The target was large ribosomal subunit protein eL18 from Methanosphaerula palustris.

Target sequence: MTGRVKKTNPRLTSLITTLKDASRTGEVKIWRDIANRLEASTSAHAEVNISKINRYAAEGETILVPGKVLGSGMLNQSVRVAALNFSESAVSKIAKAQGTCMTIEELLANNPKGSRVRILR

Starting nanobody, numbered sequentially rather than by an antibody scheme: EVQLVESGGRLVRTGGSLRLSCAASGSISKVVQIGWFRQAPGKEREVVALIDLPWGITWHADFVKGRFTISRDNAKNTVYLQMNSLKPEDTAVYYCAAKRVLSDYNYWGQGTQVTVSS

Folding the sequences together gives this model.
């Protein structure tokens, strides 16, 4: 019997399980892709700055970052962004542009089919 | 549905202070942002301050920076706007509004009148 205790973030584990279940049940590949990315080591999680979000944002799309949104750069448009986490500066800049920050859990619950979701990594 | 009720608007003198309240009720669990907006006669509605509910981070328009502060009381499902150093140009009807996940501001209160006299 291996006695290793894996230190695991309960929120992250629950999210990964929920994403995999949603992908299977709804036949939605994006949720499996996100789950696999989140299962990878923390060093492999995305870190996306505001500047990249500003460059790739498109009207009507929700940006999904499988990781953390950082506050570097300028944002000159309203965006909807879901992520595992946000820096305080990132939330402030998105709010100033009258955009919306949400969790990946919130995005999944309200858009289970993954319609008009763009992944940034 | 989300219901928003503003209160606290009244007549105050230049330099005075006032606190507005926005009580939220109904299906509020999916509300991710609440904001204060204002509209003076003959002008377009403009954003005054916003609060992002998941992270509690606030934003204020430049024209109220340092004078107004948005805050919330989660126990009462209430968002406040503390208004200090009031000026005649702050005279307007003040509205609170809520945004749910994946939506624009679709829920608005009836407004509360703030009048700042010389």
């Amino acid at each position: 019997m291996t006695g290793r205790v894996k230190k695991t973030n309960p929120r992250l584990t629950s999210l990964i399980t929920t994403l995999k279940d949603a992908s299977r049940t709804g036949e939605v590949k994006i949720w499996r892709d996100i789950a696999n990315r989140l299962e990878a080591s923390t060093s492999a999680h995305a870190e996306v700055n505001i500047s990249k979000i500003n460059r790739y944002a498109a009207e009507g799309e929700t940006i999904l970052v499988p990781g953390k949104v950082l506050g570097s750069g300028m944002l000159n448009q309203s965006v909807r962004v879901a992520a595992l986490n946000f820096s305080e500066s990132a939330v402030s800049k998105i709010a100033k542009a009258q955009g919306t920050c949400m969790t990946i859990e919130e995005l999944l619950a309200n858009n289970p089919k993954g319609s008009r979701v763009r992944i940034l990594r | 549905e989300v219901q928003l009720v503003e209160s606290g608007g009244r007549l105050v003198r230049t330099g005075g202070s006032l606190r507005l309240s926005c009580a939220a009720s109904g299906s509020i669990s999916k509300v991710v942002q609440i904001g204060w907006f204002r509209q003076a006669p003959g002008k377009e509605r403009e954003v005054v301050a916003l609060i992002d509910l998941p992270w509690g981070i606030t934003w204020h328009a430049d024209f109220v920076k340092g004078r107004f502060t948005i805050s919330r009381d989660n126990a009462k499902n209430t968002v406040y706007l503390q208004m200090n150093s009031l000026k005649p140009e702050d005279t307007a009807v003040y509205y609170c509004a809520a945004k749910r996940v994946l939506s624009d501001y679709n829920y608005w209160g009836q407004g509360t009148q703030v009048t700042v006299s010389s």

All structures and outcomes described here were predicted by computation, and none was measured in an experiment.

## Trial 1: I57→Y

The edit I57→Y, in the binder's CDR2, was predicted to be strongly deleterious. Isoleucine had rested against E88 and V91 on a target helix, whereas the tyrosine variant could not be placed reliably on the target. The rigid aromatic ring may have been too bulky for the site. The starting design remained the current lead.

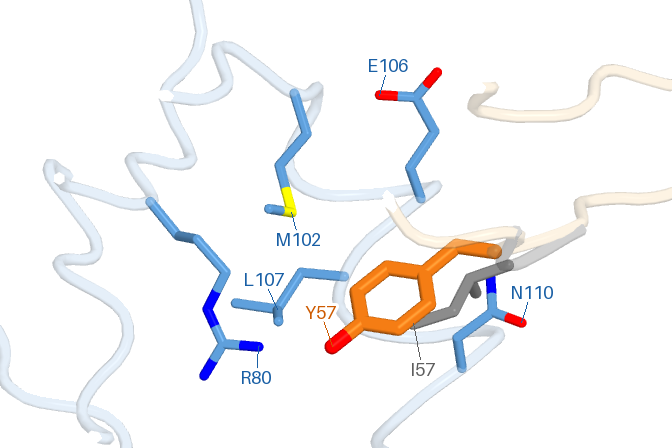
I57→Y (old side chain gray, new orange), with the old binder laid onto the new pose and target R80, M102, E106, L107 and N110 in blue. In every panel, a dashed line is a polar contact in that particular model; the text follows the consensus of the predictions, so the two can differ.

## Trial 2: P54→G, I57→R and V101→A

Combining P54→G and I57→R in CDR2 with V101→A in CDR3 gave a design that outperformed the current lead in silico. Proline had only grazed target C101 and E106, but glycine hydrogen-bonded to E106 through its backbone. Unlike proline, glycine has an amide hydrogen to donate.

Arginine exchanged isoleucine's helix contacts for a target loop, lying against F86 and hydrogen-bonding to N85 and the F86 backbone. Alanine kept valine's contacts with target M102 and N110. Elsewhere, binder V32 reached target E106, while binder D52 and L102 lost packing contacts. All three edits were carried forward, although none could be credited individually.

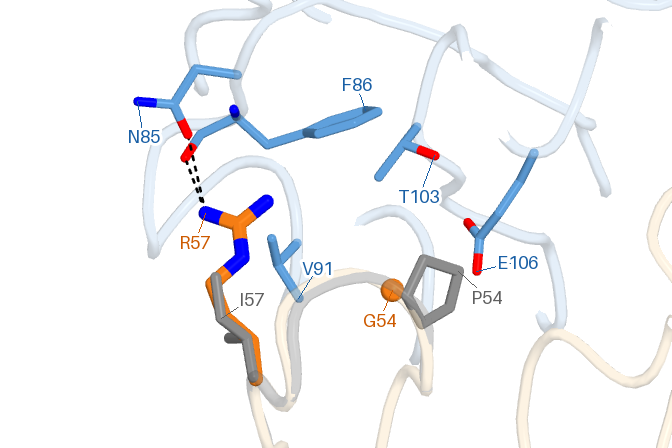
I57→R and P54→G, with the old binder laid onto the new pose, beside target N85, F86, V91, T103 and E106.

## Trial 3: W55→L

The CDR2 edit W55→L was predicted to be highly beneficial. Tryptophan had lain against target F86 and the strand residues M102 and T103. Leucine retained these partners and added C101, suggesting that a smaller aliphatic side chain settled into this largely nonpolar patch more easily than a broad indole ring. The variant became the current lead.

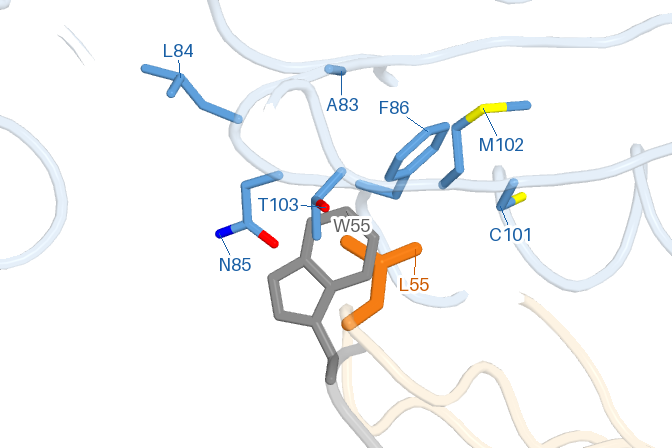
W55→L among target residues including F86, C101, M102 and T103.

## Trial 4: L55→I

At the same position, L55→I was predicted to be neutral. Isoleucine, equal in size and similarly hydrophobic, covered the same target residues as leucine, so the patch appeared to tolerate either branching pattern. Nearby, binder R57 lost its hydrogen bond to target N85 and gained contact with E88. Leucine was retained.

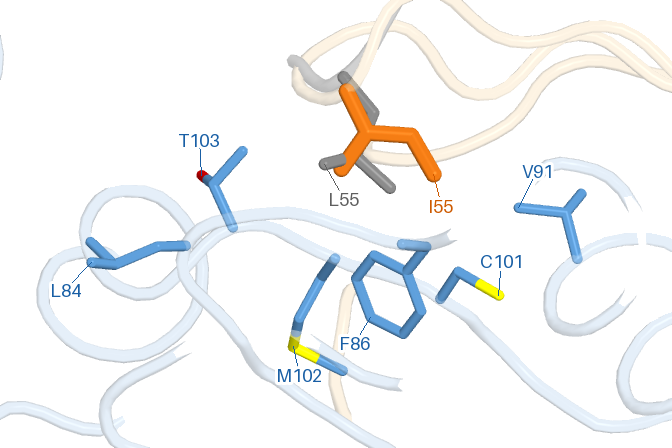
L55→I with target L84, F86, V91, C101, M102 and T103.

## Trial 5: K30→H

In CDR1, K30→H made no appreciable difference in silico. Lysine had leaned on N110 in a target helix and hydrogen-bonded to it through the binder's backbone. Histidine touched both A109 and N110 but lacked that bond, and binder W59 lost its hydrogen bond to target S92. The broader packing may have offset these losses. The edit was not adopted.

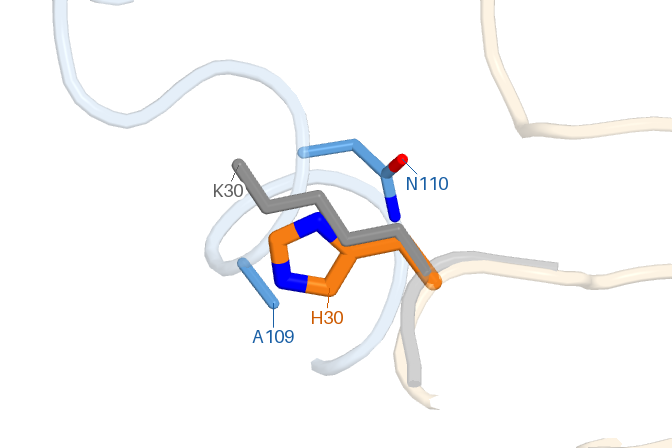
K30→H beside target A109 and N110.

## Trial 6: L53→H, L55→Y and W59→G

The CDR2 edits L53→H, L55→Y and W59→G together underperformed the current lead by a wide margin in silico. Histidine turned a marginal contact with target E106 into a hydrogen bond. Tyrosine left target F86, C101 and M102, kept T103, and hydrogen-bonded to R11 and the L84 backbone. Glycine removed the indole that had covered target S92, A95 and K96 and bonded to S92.

Binder Q33 and V47 found new contacts, while A101 lost target M102. The new polar bonds probably could not repay the lost packing, though the cost of each edit was not separable. All three were discarded.

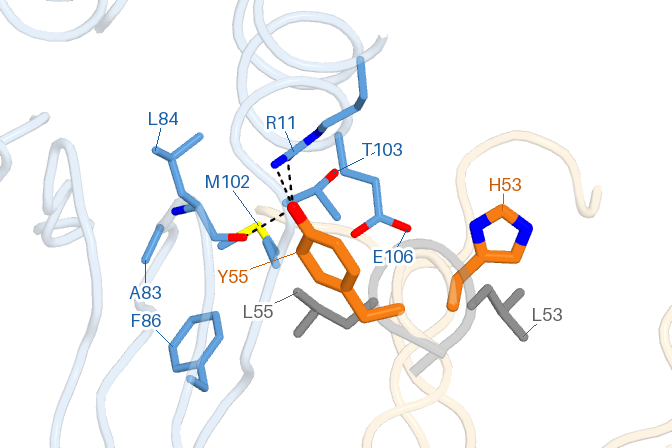
L55→Y and L53→H with target residues including R11, L84, F86, T103 and E106.

## Trial 7: R100→G

The prediction for R100→G in CDR3 was neutral. Arginine had only brushed target N110, and glycine made similarly faint contact with target T100. Binder K30 also lost its packing against N110. The long, charged side chain at binder position 100 apparently contributed little, and the current lead stayed unchanged.

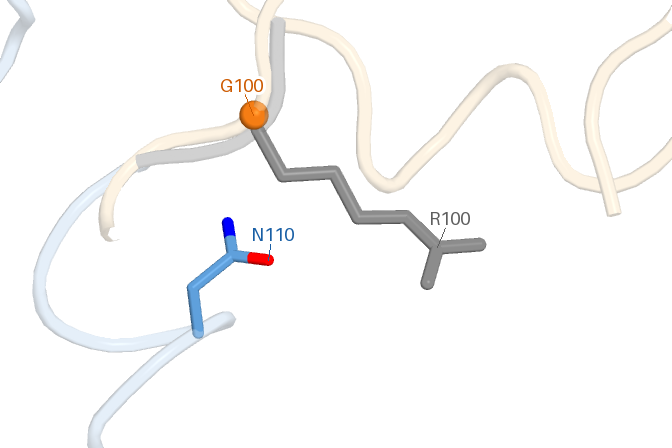
R100→G near target N110.

## Trial 8: L55→F

With L55→F in CDR2, the design underperformed in silico. Phenylalanine kept target F86, M102 and T103 and reached L84 and N85, but it lost C101, and binder R57 came away from target V91. Together with the tryptophan result, this suggested that the patch suited a compact aliphatic group better than an aromatic ring, even one that touched more of the target. Leucine stayed.

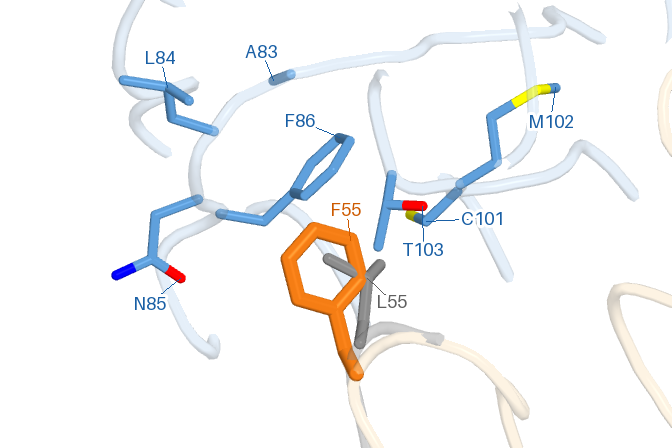
L55→F among target residues including L84, N85, F86, C101, M102 and T103.

## Trial 9: R57→K

The CDR2 edit R57→K was predicted to be beneficial. Lysine preserved arginine's hydrogen bond to the target F86 backbone and its packing against V91, while giving up the bond to N85. These contacts did not explain the gain, although a small amine may have fitted beside the loop more easily than a wide guanidinium group. This design became the current lead.

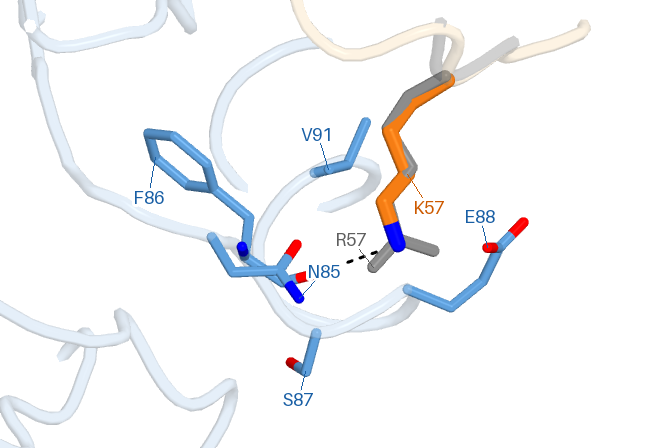
R57→K with target N85, F86, S87, E88 and V91.

## Trial 10: G54→Y

Introducing G54→Y into CDR2 was predicted to be severely deleterious. Glycine's backbone had bonded to target E106, but the variant gave no dependable complex to inspect. A large ring may have obstructed that close approach, and the edit was dropped.

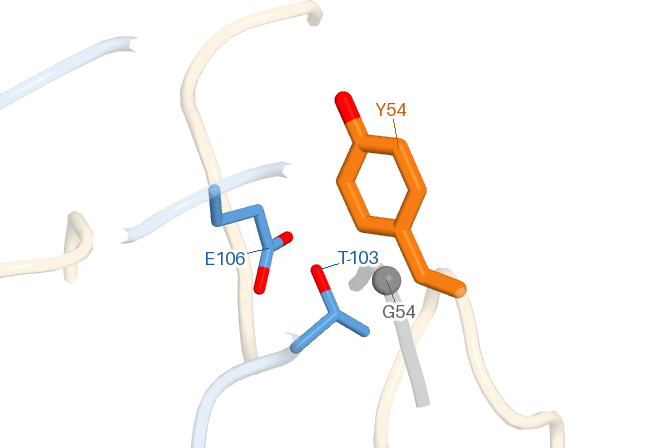
G54→Y beside target T103 and E106.

## Trial 11: G54→T

At the same site, G54→T also underperformed greatly in silico, again leaving the binder's placement uncertain. Threonine is much smaller than tyrosine, so the approach to target E106 may have left little room for a side chain, or depended on a backbone conformation most accessible to glycine. G54 was kept.

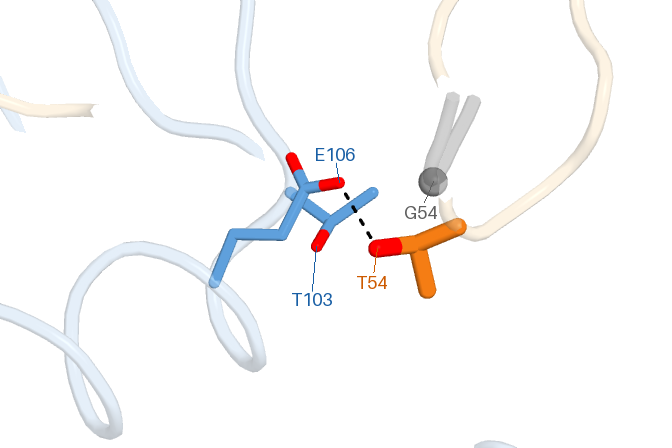
G54→T beside target T103 and E106.

## Trial 12: I28→T, K57→R and D104→S

The combination of I28→T in CDR1, K57→R in CDR2 and D104→S in CDR3 was predicted to be deleterious. Binder positions 28 and 104 had no consistent contact with the target before or after. Arginine restored the hydrogen bond to target N85, while the backbone of binder A101 lost its bond to target N110. The result agreed with the earlier preference for lysine, though the other edits might have contributed. None was retained.

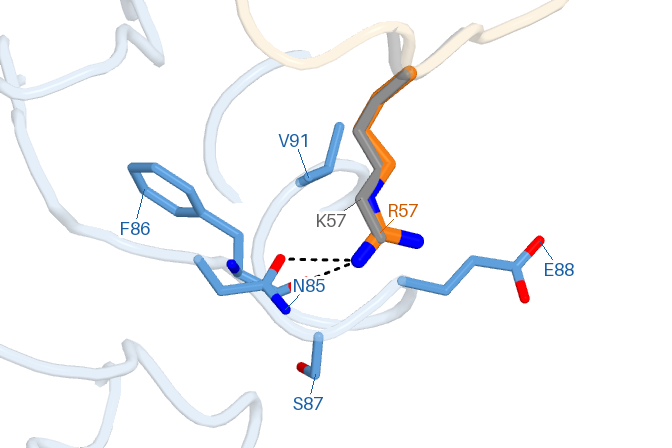
K57→R with target N85, F86, S87, E88 and V91.

## Trial 13: K30→S

The CDR1 edit K30→S underperformed the current lead in silico. Serine scarcely reached target N110, and both lysine's packing and the backbone hydrogen bond at position 30 disappeared. Binder A101 also lost its bond to N110. Since histidine had been tolerated, a side chain large enough to rest on this helix seemed to matter more than a positive charge. K30 remained.

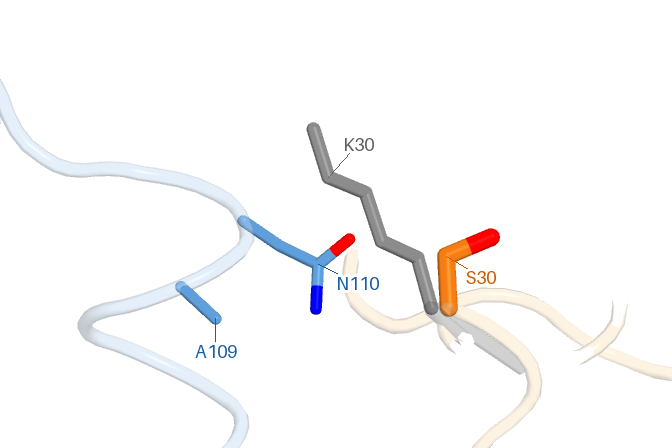
K30→S beside target A109 and N110.

## Trial 14: V32→R, L55→I and T58→W

Together, V32→R in CDR1 and L55→I and T58→W in CDR2 were predicted to be strongly deleterious. Valine had contacted target E106, leucine had occupied the F86 patch, and threonine had skimmed E88 and V91. No trustworthy arrangement emerged for the variant. Because L55→I alone had been neutral in an earlier lead, added bulk at binder position 32 or 58 was the likelier cause. The set was rejected.

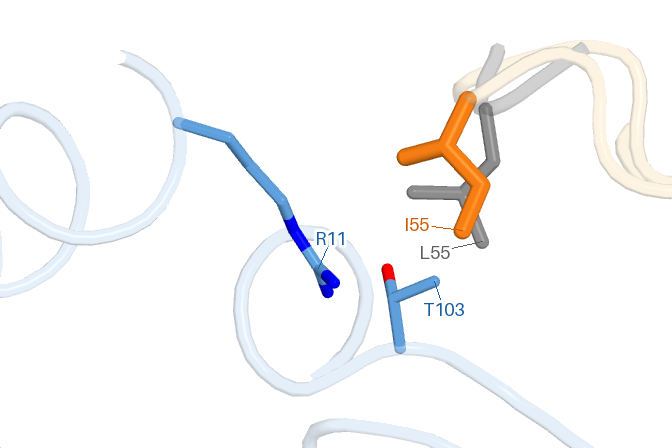
L55→I, with the old binder laid onto the new pose, near target R11 and T103.

## Trial 15: K30→S, K57→M and D104→S

A design carrying K30→S, K57→M and D104→S, one in each CDR, performed about as well as the current lead in silico. Binder S30 again had little contact with target N110, and binder A101 lost its bond there. Methionine gave up lysine's hydrogen bond and lay across target F86, E88 and V91, while binder S104 just reached target R80.

Binder V32 and L50 gained contacts with target M102 and A95, respectively, and binder K99 shifted its hydrogen bond from target T100 to the Q98 backbone. The added packing may have compensated for K30→S. These edits were not carried forward.

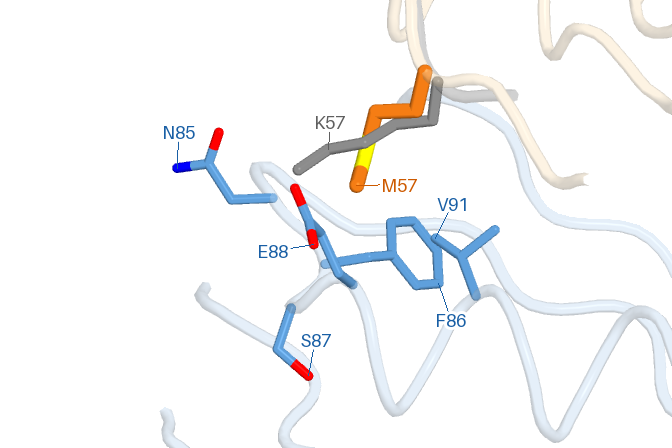
K57→M with target N85, F86, S87, E88 and V91.

## The resulting design

The best design overall came from trial 9 and carried P54→G, W55→L, I57→K and V101→A. It far outperformed the starting nanobody in silico, and its interface was modelled with confidence.

Final sequence: EVQLVESGGRLVRTGGSLRLSCAASGSISKVVQIGWFRQAPGKEREVVALIDLGLGKTWHADFVKGRFTISRDNAKNTVYLQMNSLKPEDTAVYYCAAKRALSDYNYWGQGTQVTVSS

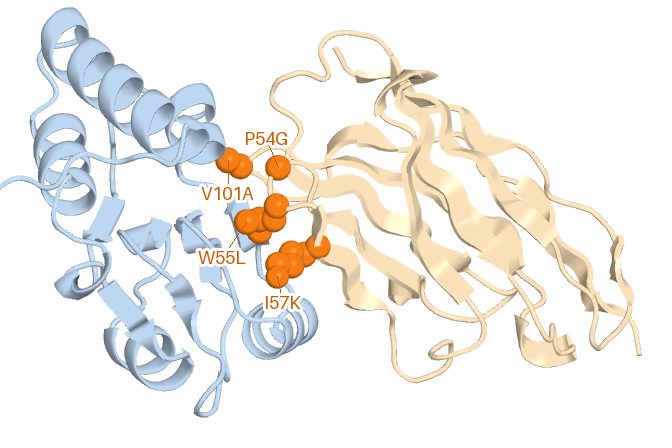
The whole final complex, with the target pale blue, the binder pale orange and side chains that differ from the start as orange spheres.

## What the target wants from a binder

The predictions favored a closely fitting CDR2. This meant glycine at binder position 54, with its backbone bonded to target E106, and leucine or isoleucine at 55 against target F86 and the C101–T103 strand. At 57, lysine was preferred to arginine for reaching the target F86 backbone while lying along V91, and methionine was tolerated in one combination. Binder W59 covered the target helix at S92, A95 and K96, although its contribution was never isolated.

Outside CDR2, the favored design held target N110 with a sizeable side chain at binder position 30, where histidine could replace lysine, and with A101. Binder V32 met target E106, K99 bonded to target T100, and L102 lay against target R80 and N111.

The predictions argued against replacing G54, placing aromatic rings at 55 or tyrosine at 57, and shortening K30 to serine without compensation. Less certainly, they disfavored removing W59 or enlarging positions 32 and 58. Side chains of suitable size and shape appeared to count for more than additional hydrogen bonds.